# Swapping side chains on a nanobody against an S4 domain protein

The target was an RNA-binding S4 domain-containing protein: MPETKKIKINTEYIKLDQLLKFAGLTMTGGEAKTAVASGSVMVNGAPCLLRGKKIRAGDTVSYNGVVIEVISQ

The starting design was a nanobody: QVQLQESGGGLVQAGGSLRLSCAASGSISSNDVLGWYRQAPGKQRELVAHSEEGEPPTYADSVKGRFTISRDNAKNTVYLQMNSLKPEDTAVYYCNAQRLLPSGNVDTYWGQGTQVTVSS

Computed backbone of the complex, before any changes:
Amino acid sequence: MPETKKIKINTEYIKLDQLLKFAGLTMTGGEAKTAVASGSVMVNGAPCLLRGKKIRAGDTVSYNGVVIEVISQ
Amino acid sequence: QVQLQESGGGLVQAGGSLRLSCAASGSISSNDVLGWYRQAPGKQRELVAHSEEGEPPTYADSVKGRFTISRDNAKNTVYLQMNSLKPEDTAVYYCNAQRLLPSGNVDTYWGQGTQVTVSS
Repeated sequence: MPETKKIKINTEYIKLDQLLKFAGLTMTGGEAKTAVASGSVMVNGAPCLLRGKKIRAGDTVSYNGVVIEVISQ
Repeated sequence: QVQLQESGGGLVQAGGSLRLSCAASGSISSNDVLGWYRQAPGKQRELVAHSEEGEPPTYADSVKGRFTISRDNAKNTVYLQMNSLKPEDTAVYYCNAQRLLPSGNVDTYWGQGTQVTVSS
């Protein structure tokens, strides 16, 4: 069963690797880099291998059985 | 715009080898992440391997030590050398390219796929 988290950002965007760390799905930037490179990270339902992708309010990111809904403010 | 075309698939006995090629029509940047995915009947598509400039290649655990990805930027081609093939490697193999745009969006390109069938 996927776990769903809502993550508020107070900026226009957050980079994918930073989001994984900010949301607590990874402990370090190196771990986030590895997670993205593994092919296990989905953005809006599509696999994403690019850790520099800008994630904005309204985007959905999934990794390791957790779904993140990114919201503003 | 990039178009990707796979070749080299076919039928092979377990323990055999195949080399897949993916030719790109259009410019491939050194910053593009190039890779191979596969999809077996009734299963979700999974990452097999990818190549990113300046980084070691990444492989799925199920293929490590047996498959090798390589990239020839001068020929706009990515290869997948598949050794010690097993029946569970049977799938349609797709070439994939991902490009990070200045906007922060990602353009994704897929090939049409090439069938690999490994008989026991």

Numbering is sequential along each chain rather than by an antibody scheme. All structures and binding outcomes here came from computation, not experiment.

The nanobody sat around the target's Leu49 and Leu50, contacting one or both through Val33 in CDR1, His50 in CDR2, and Gln98, Leu100 and Val106 in CDR3. His50 hydrogen-bonded to the target backbone at Ala37, and Gln98 at Pro47 and Leu49. The binder's Ser103 and Gly104 used their backbones to bond with the target's Arg56 and Lys54. Framework Tyr37 rested against the target's Pro47, and Glu55 formed a salt bridge with its Lys33.

Each variant was built on the best design so far, the incumbent.

## Leu100Tyr and Asn105Glu

With these swaps, predicted binding fell sharply. Leu100 had rested against the target's Leu50 and Gly52, while Asn105 grazed its Lys53 and Arg56. The variant could not be placed reliably, leaving the cause unresolved.

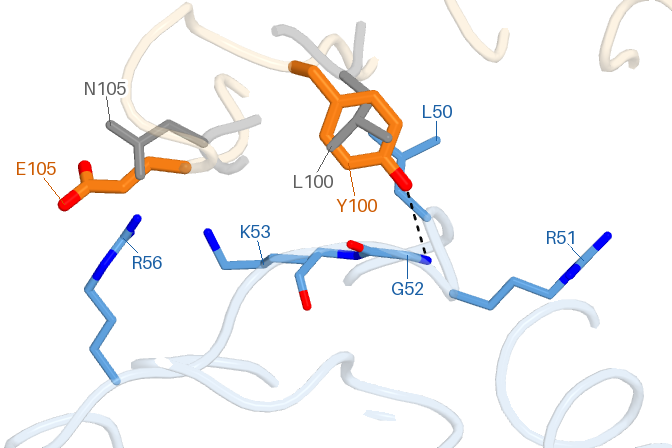
Leu100Tyr and Asn105Glu near target Leu50, Gly52, Lys53 and Arg56, with old side chains gray, new ones orange and target residues blue. Here and below, any dashes link polar atoms that lie close in one sampled model; the description keeps to bonds found in a majority of the models.

## His50Met and Arg99Trp

Against the incumbent, this pair likely lost heavily on binding. No dependable pose emerged. Methionine cannot reproduce histidine's hydrogen bond to the target's Ala37, a plausible cost, though Arg99, which brushed the target's Leu50, changed too.

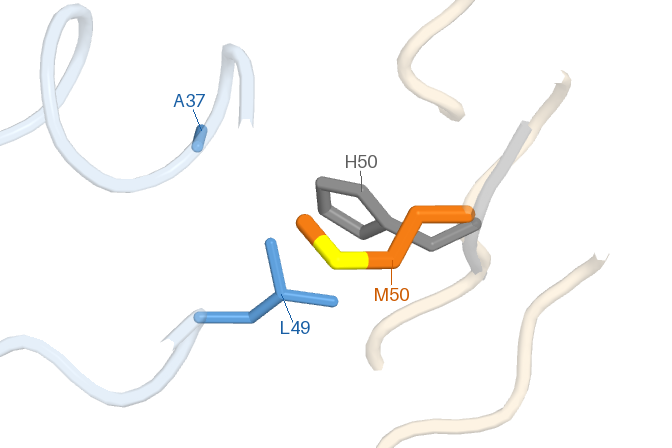
His50Met near target Ala37 and Leu49, with the variant laid onto the earlier pose.

## Glu52Gln

This variant was predicted to outperform the incumbent. In CDR2, Glu52 had no steady target contact, whereas Gln52 lightly touched the target's Leu50. Removing a charge beside a hydrophobic residue may have helped. The swap was kept.

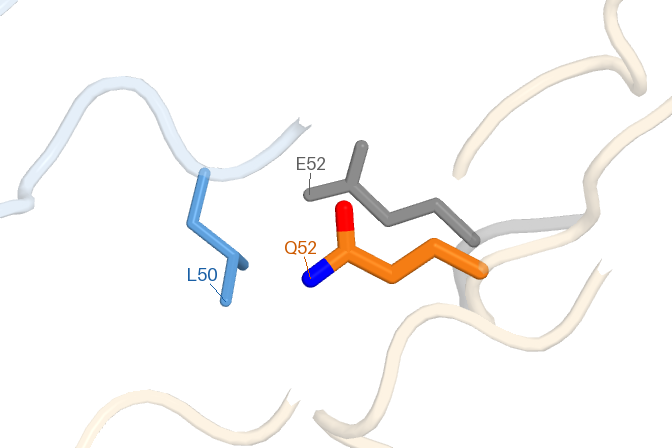
Glu52Gln near target Leu50.

## Ser103Asn

There was reason to expect about the same binding from this swap. The bond to the target's Arg56 survived, as suits a contact made through the binder's backbone. The binder's Asn105 also gained a hydrogen bond to Arg56, without evident benefit. The incumbent stayed.

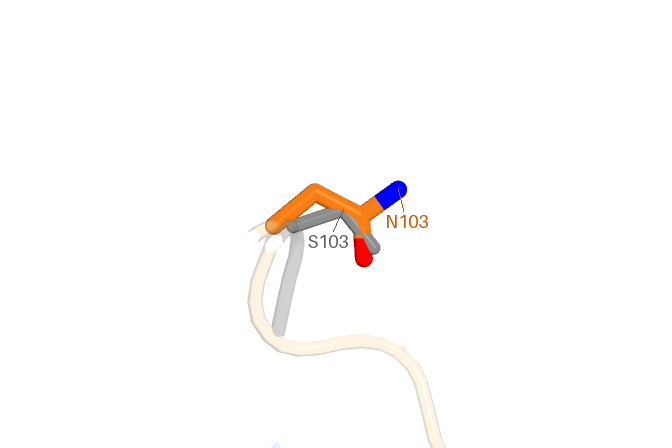
Ser103Asn, with no target residue close enough to draw.

## Thr58Val and Asn105Asp

When these swaps were applied, modelled binding went up. In CDR2, Val58 settled against the target's Ala37, which threonine had only grazed; replacing a hydroxyl with a methyl suits such a nonpolar neighbor. Asp105 still just brushed the target's Lys53, though its charge might complement it. Both were carried forward, their contributions unseparated.

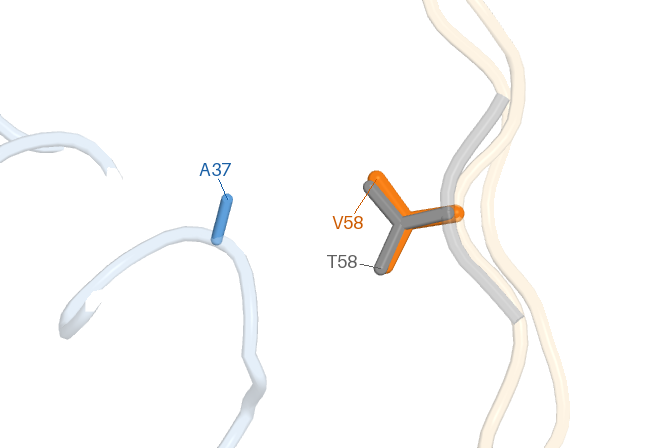
Thr58Val near target Ala37.

## His50Leu

Judged against the incumbent, this swap greatly diminished predicted binding. His50 had contacted the target's Ala37 and Leu49, and the variant had no trustworthy pose. Leucine offers hydrophobic surface but no side-chain hydrogen bond, suggesting that the bond to Ala37 mattered.

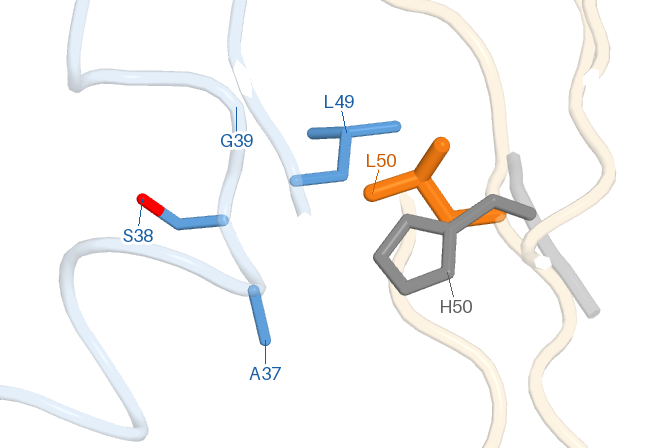
His50Leu near target Ala37, Ser38, Gly39 and Leu49.

## Gln98Trp, Ser103Tyr and Gly104Trp

With these swaps, computed binding dropped steeply. All three CDR3 residues had made hydrogen bonds, Gln98 to the target's Pro47 and Leu49, Ser103 to Arg56 and Gly104 to Lys54. The variant's placement was uncertain; three large rings may have overfilled the loop.

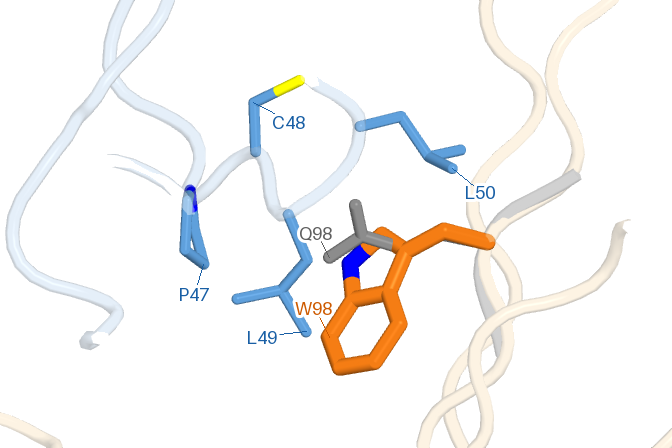
Gln98Trp near target Pro47 through Leu50, with the variant laid onto the earlier pose.

## Arg99Trp, Pro102Asp and Ser103Asp

Against the incumbent, this trio likely lost on binding. Positions 99 and 102 still only skimmed the target's Leu50 and Lys54, and Asp103 kept the backbone bond to Arg56. However, the binder's Leu100 lost contact with the target's Leu50, hinting at a shift in CDR3.

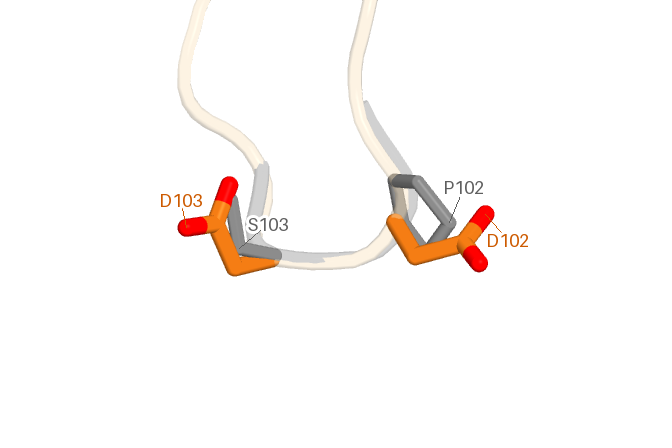
Ser103Asp and Pro102Asp, with no target residue close enough to draw.

## Val58Leu, Ser103Ile and Val106Ala

This variant was predicted to fall far short of the incumbent. Leu58 and Ile103 preserved their contacts, and Leu100 gained one with the target's Lys53. But Ala106 scarcely reached the target's Leu50 and Lys53, where valine had fitted closely. That lost packing was a plausible, though unisolated, cause.

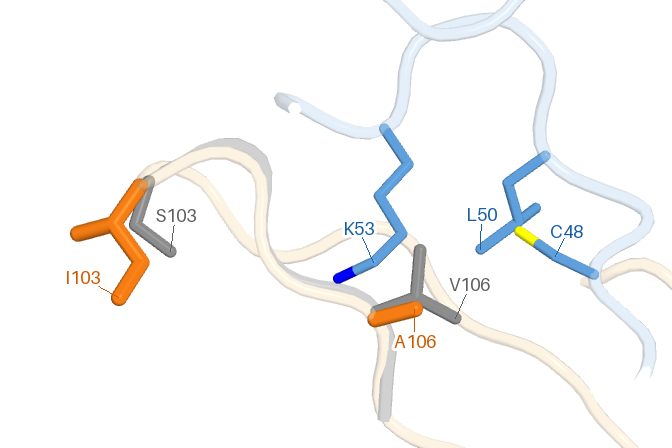
Val106Ala and Ser103Ile, with target Cys48, Leu50 and Lys53.

## Glu55Asp, Val58Thr and Leu100Tyr

There was reason to expect much weaker binding from these swaps. The shorter Asp55 lost what had become a faint contact with the target's Lys33, and Thr58 loosened against its Ala37. Tyr100 contacted the target's Leu50 and Gly52 and added a hydrogen bond to the Gly52 backbone, which did not rescue the combination.

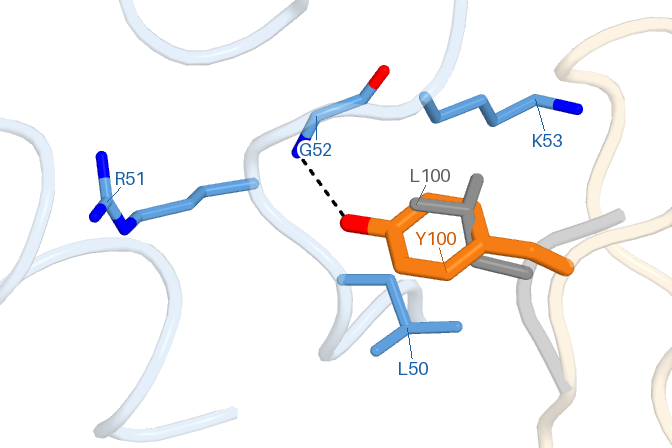
Leu100Tyr near target Leu50 through Lys53.

## Asn31Phe, Pro102Arg and Thr108Ser

When these swaps were applied, predicted binding rose. Position 31 in CDR1 and position 108 in CDR3 had no steady target contact before or after, and Arg102, like proline, only grazed the target's Lys54. The target's Leu50 gained the binder's Asp32 as a partner and lost Leu100. These contacts did not clearly explain the gain. All three swaps were kept.

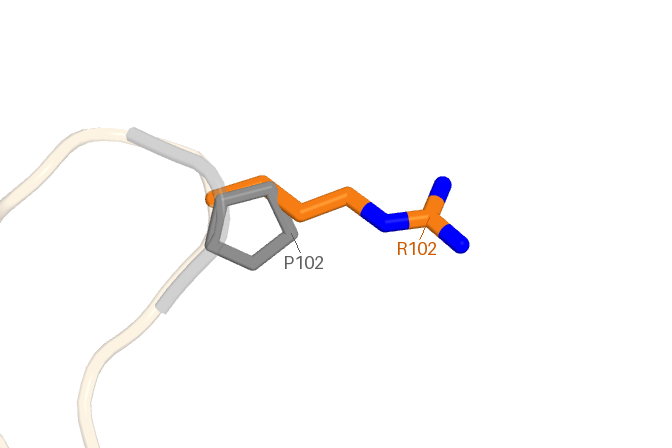
Pro102Arg, with no target residue close enough to draw.

## Gly104Trp and Asp105Glu

Judged against the incumbent, this pair greatly reduced modelled binding. Trp104 kept its backbone bond and lay against the target's Lys15 and Lys54, while Glu105 formed salt bridges with its Lys53 and Arg56. Meanwhile, the binder's Ser103 switched its bond from Arg56 to Lys54. Glycine permits unusual backbone angles, so replacing it may have strained the loop despite the added contacts.

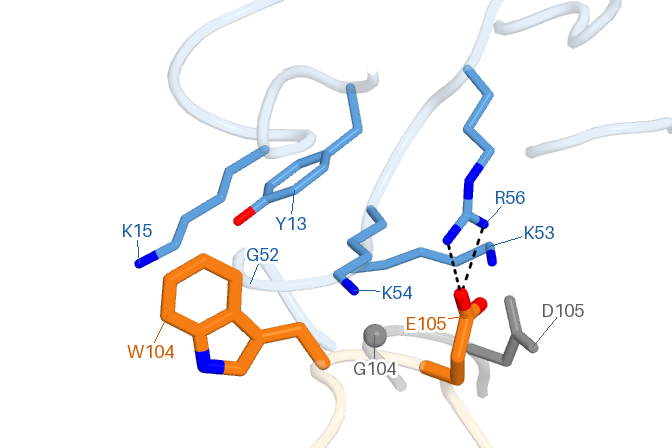
Gly104Trp and Asp105Glu near target Lys15, Lys53, Lys54 and Arg56.

## Ser29Phe

With this swap, predicted binding stayed about level. Neither side chain at this CDR1 position made steady contact with the target, so the ring apparently had nothing to engage. It was not kept.

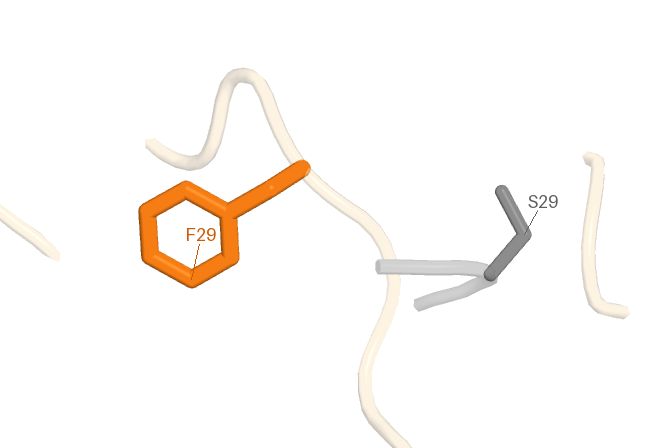
Ser29Phe, with the old binder laid onto the new pose and no target residue close enough to draw.

## Val33Tyr

Against the incumbent, this swap likely lost by a wide margin on binding. Tyr33 retained valine's contacts with the target's Leu49 and Leu50 and added a hydrogen bond to the Leu49 backbone. The contacts alone did not explain the loss; the ring may have been too large for this central position.

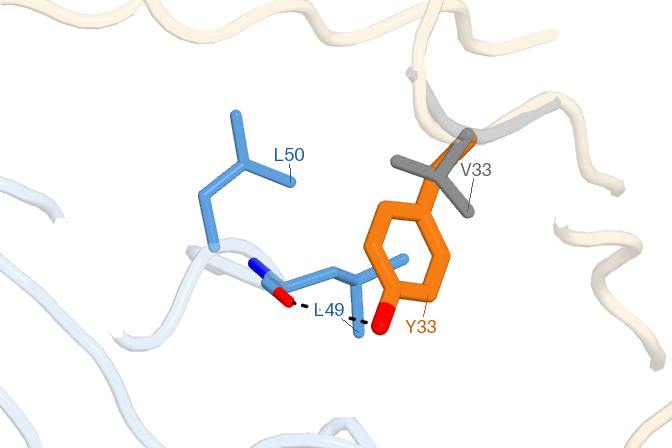
Val33Tyr near target Leu49 and Leu50.

## His50Ile and Gln98Ile

This variant was predicted to underperform the incumbent. It adopted a different pose, with Ile50 against the target's Ala23 and Ile98 against its Phe22. Neither isoleucine could supply the former side-chain hydrogen bonds to the target's Ala37, Pro47 and Leu49, which had probably helped locate the nanobody.

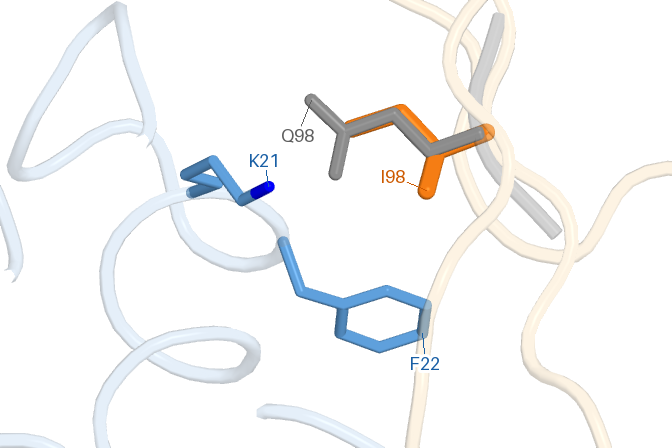
Gln98Ile near target Lys21 and Phe22, with the old binder laid onto the new pose.

## Val58Ile and Gly104Leu

There was reason to expect weaker binding from this pair. Ile58 only skimmed the target's Ala37. Leu104 kept its backbone bond and contacted the target's Tyr13 and Lys54, but the binder's Ser103 again traded Arg56 for Lys54. Either looser packing or a reshaped loop could have been responsible.

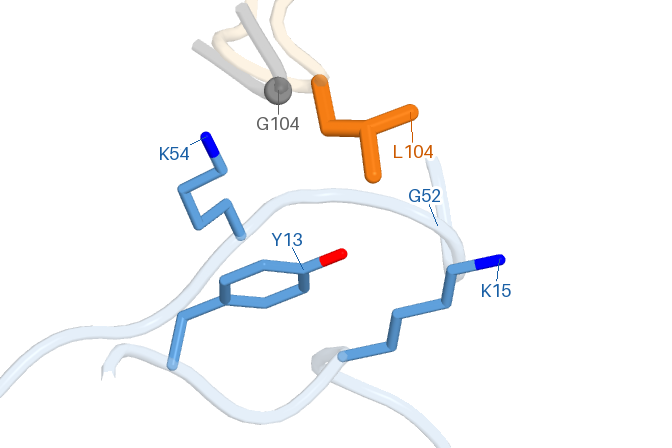
Gly104Leu near target Tyr13, Lys15, Gly52 and Lys54.

## Leu100His

When this swap was applied, computed binding fell sharply. Leu100 had rested against the target's Gly52, and histidine contacted both Gly52 and Leu50. The extra contact did not account for the result, but a flat ring may fit here less well than leucine, consistent with both Tyr100 variants.

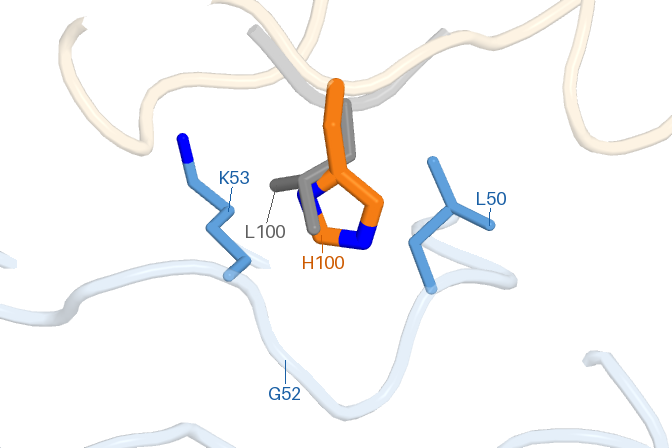
Leu100His near target Leu50, Gly52 and Lys53.

## The final design

The best design carried Asn31Phe, Glu52Gln, Thr58Val, Pro102Arg, Asn105Asp and Thr108Ser: QVQLQESGGGLVQAGGSLRLSCAASGSISSFDVLGWYRQAPGKQRELVAHSQEGEPPVYADSVKGRFTISRDNAKNTVYLQMNSLKPEDTAVYYCNAQRLLRSGDVDSYWGQGTQVTVSS

Its predicted binding was far better than that of the start, and its interface was modelled with confidence. Framework Leu47 and Trp110 also contacted the target, at Gly39 and Pro47 respectively.

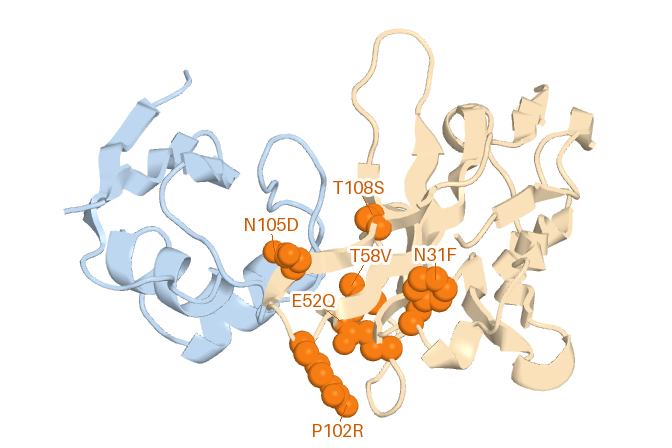
The final complex, with the target pale blue, the binder pale orange and side chains that differ from the start as orange spheres.

## What this target wants from a binder

The predictions favored compact aliphatic side chains around the target's Leu49, Leu50, Gly52 and Lys53, supplied by the binder's Val33, Leu100 and Val106. They also favored His50 and Gln98, polar side chains that reached the target backbone. Of these five positions, only 33, 50 and 100 were tested singly.

At the edges, the predictions preferred neutral glutamine to glutamate at binder position 52. Evidence from combined swaps supported valine at 58, facing the target's Ala37, and glycine at 104, bonded to its Lys54. Binder position 103 worked through its backbone and tolerated asparagine.

The predictions argued against rings at binder positions 33 and 100, hydrophobic replacements at 50 and 98, bulk at 104 and shrinking 106. Added hydrogen bonds or salt bridges did not by themselves signal a better design.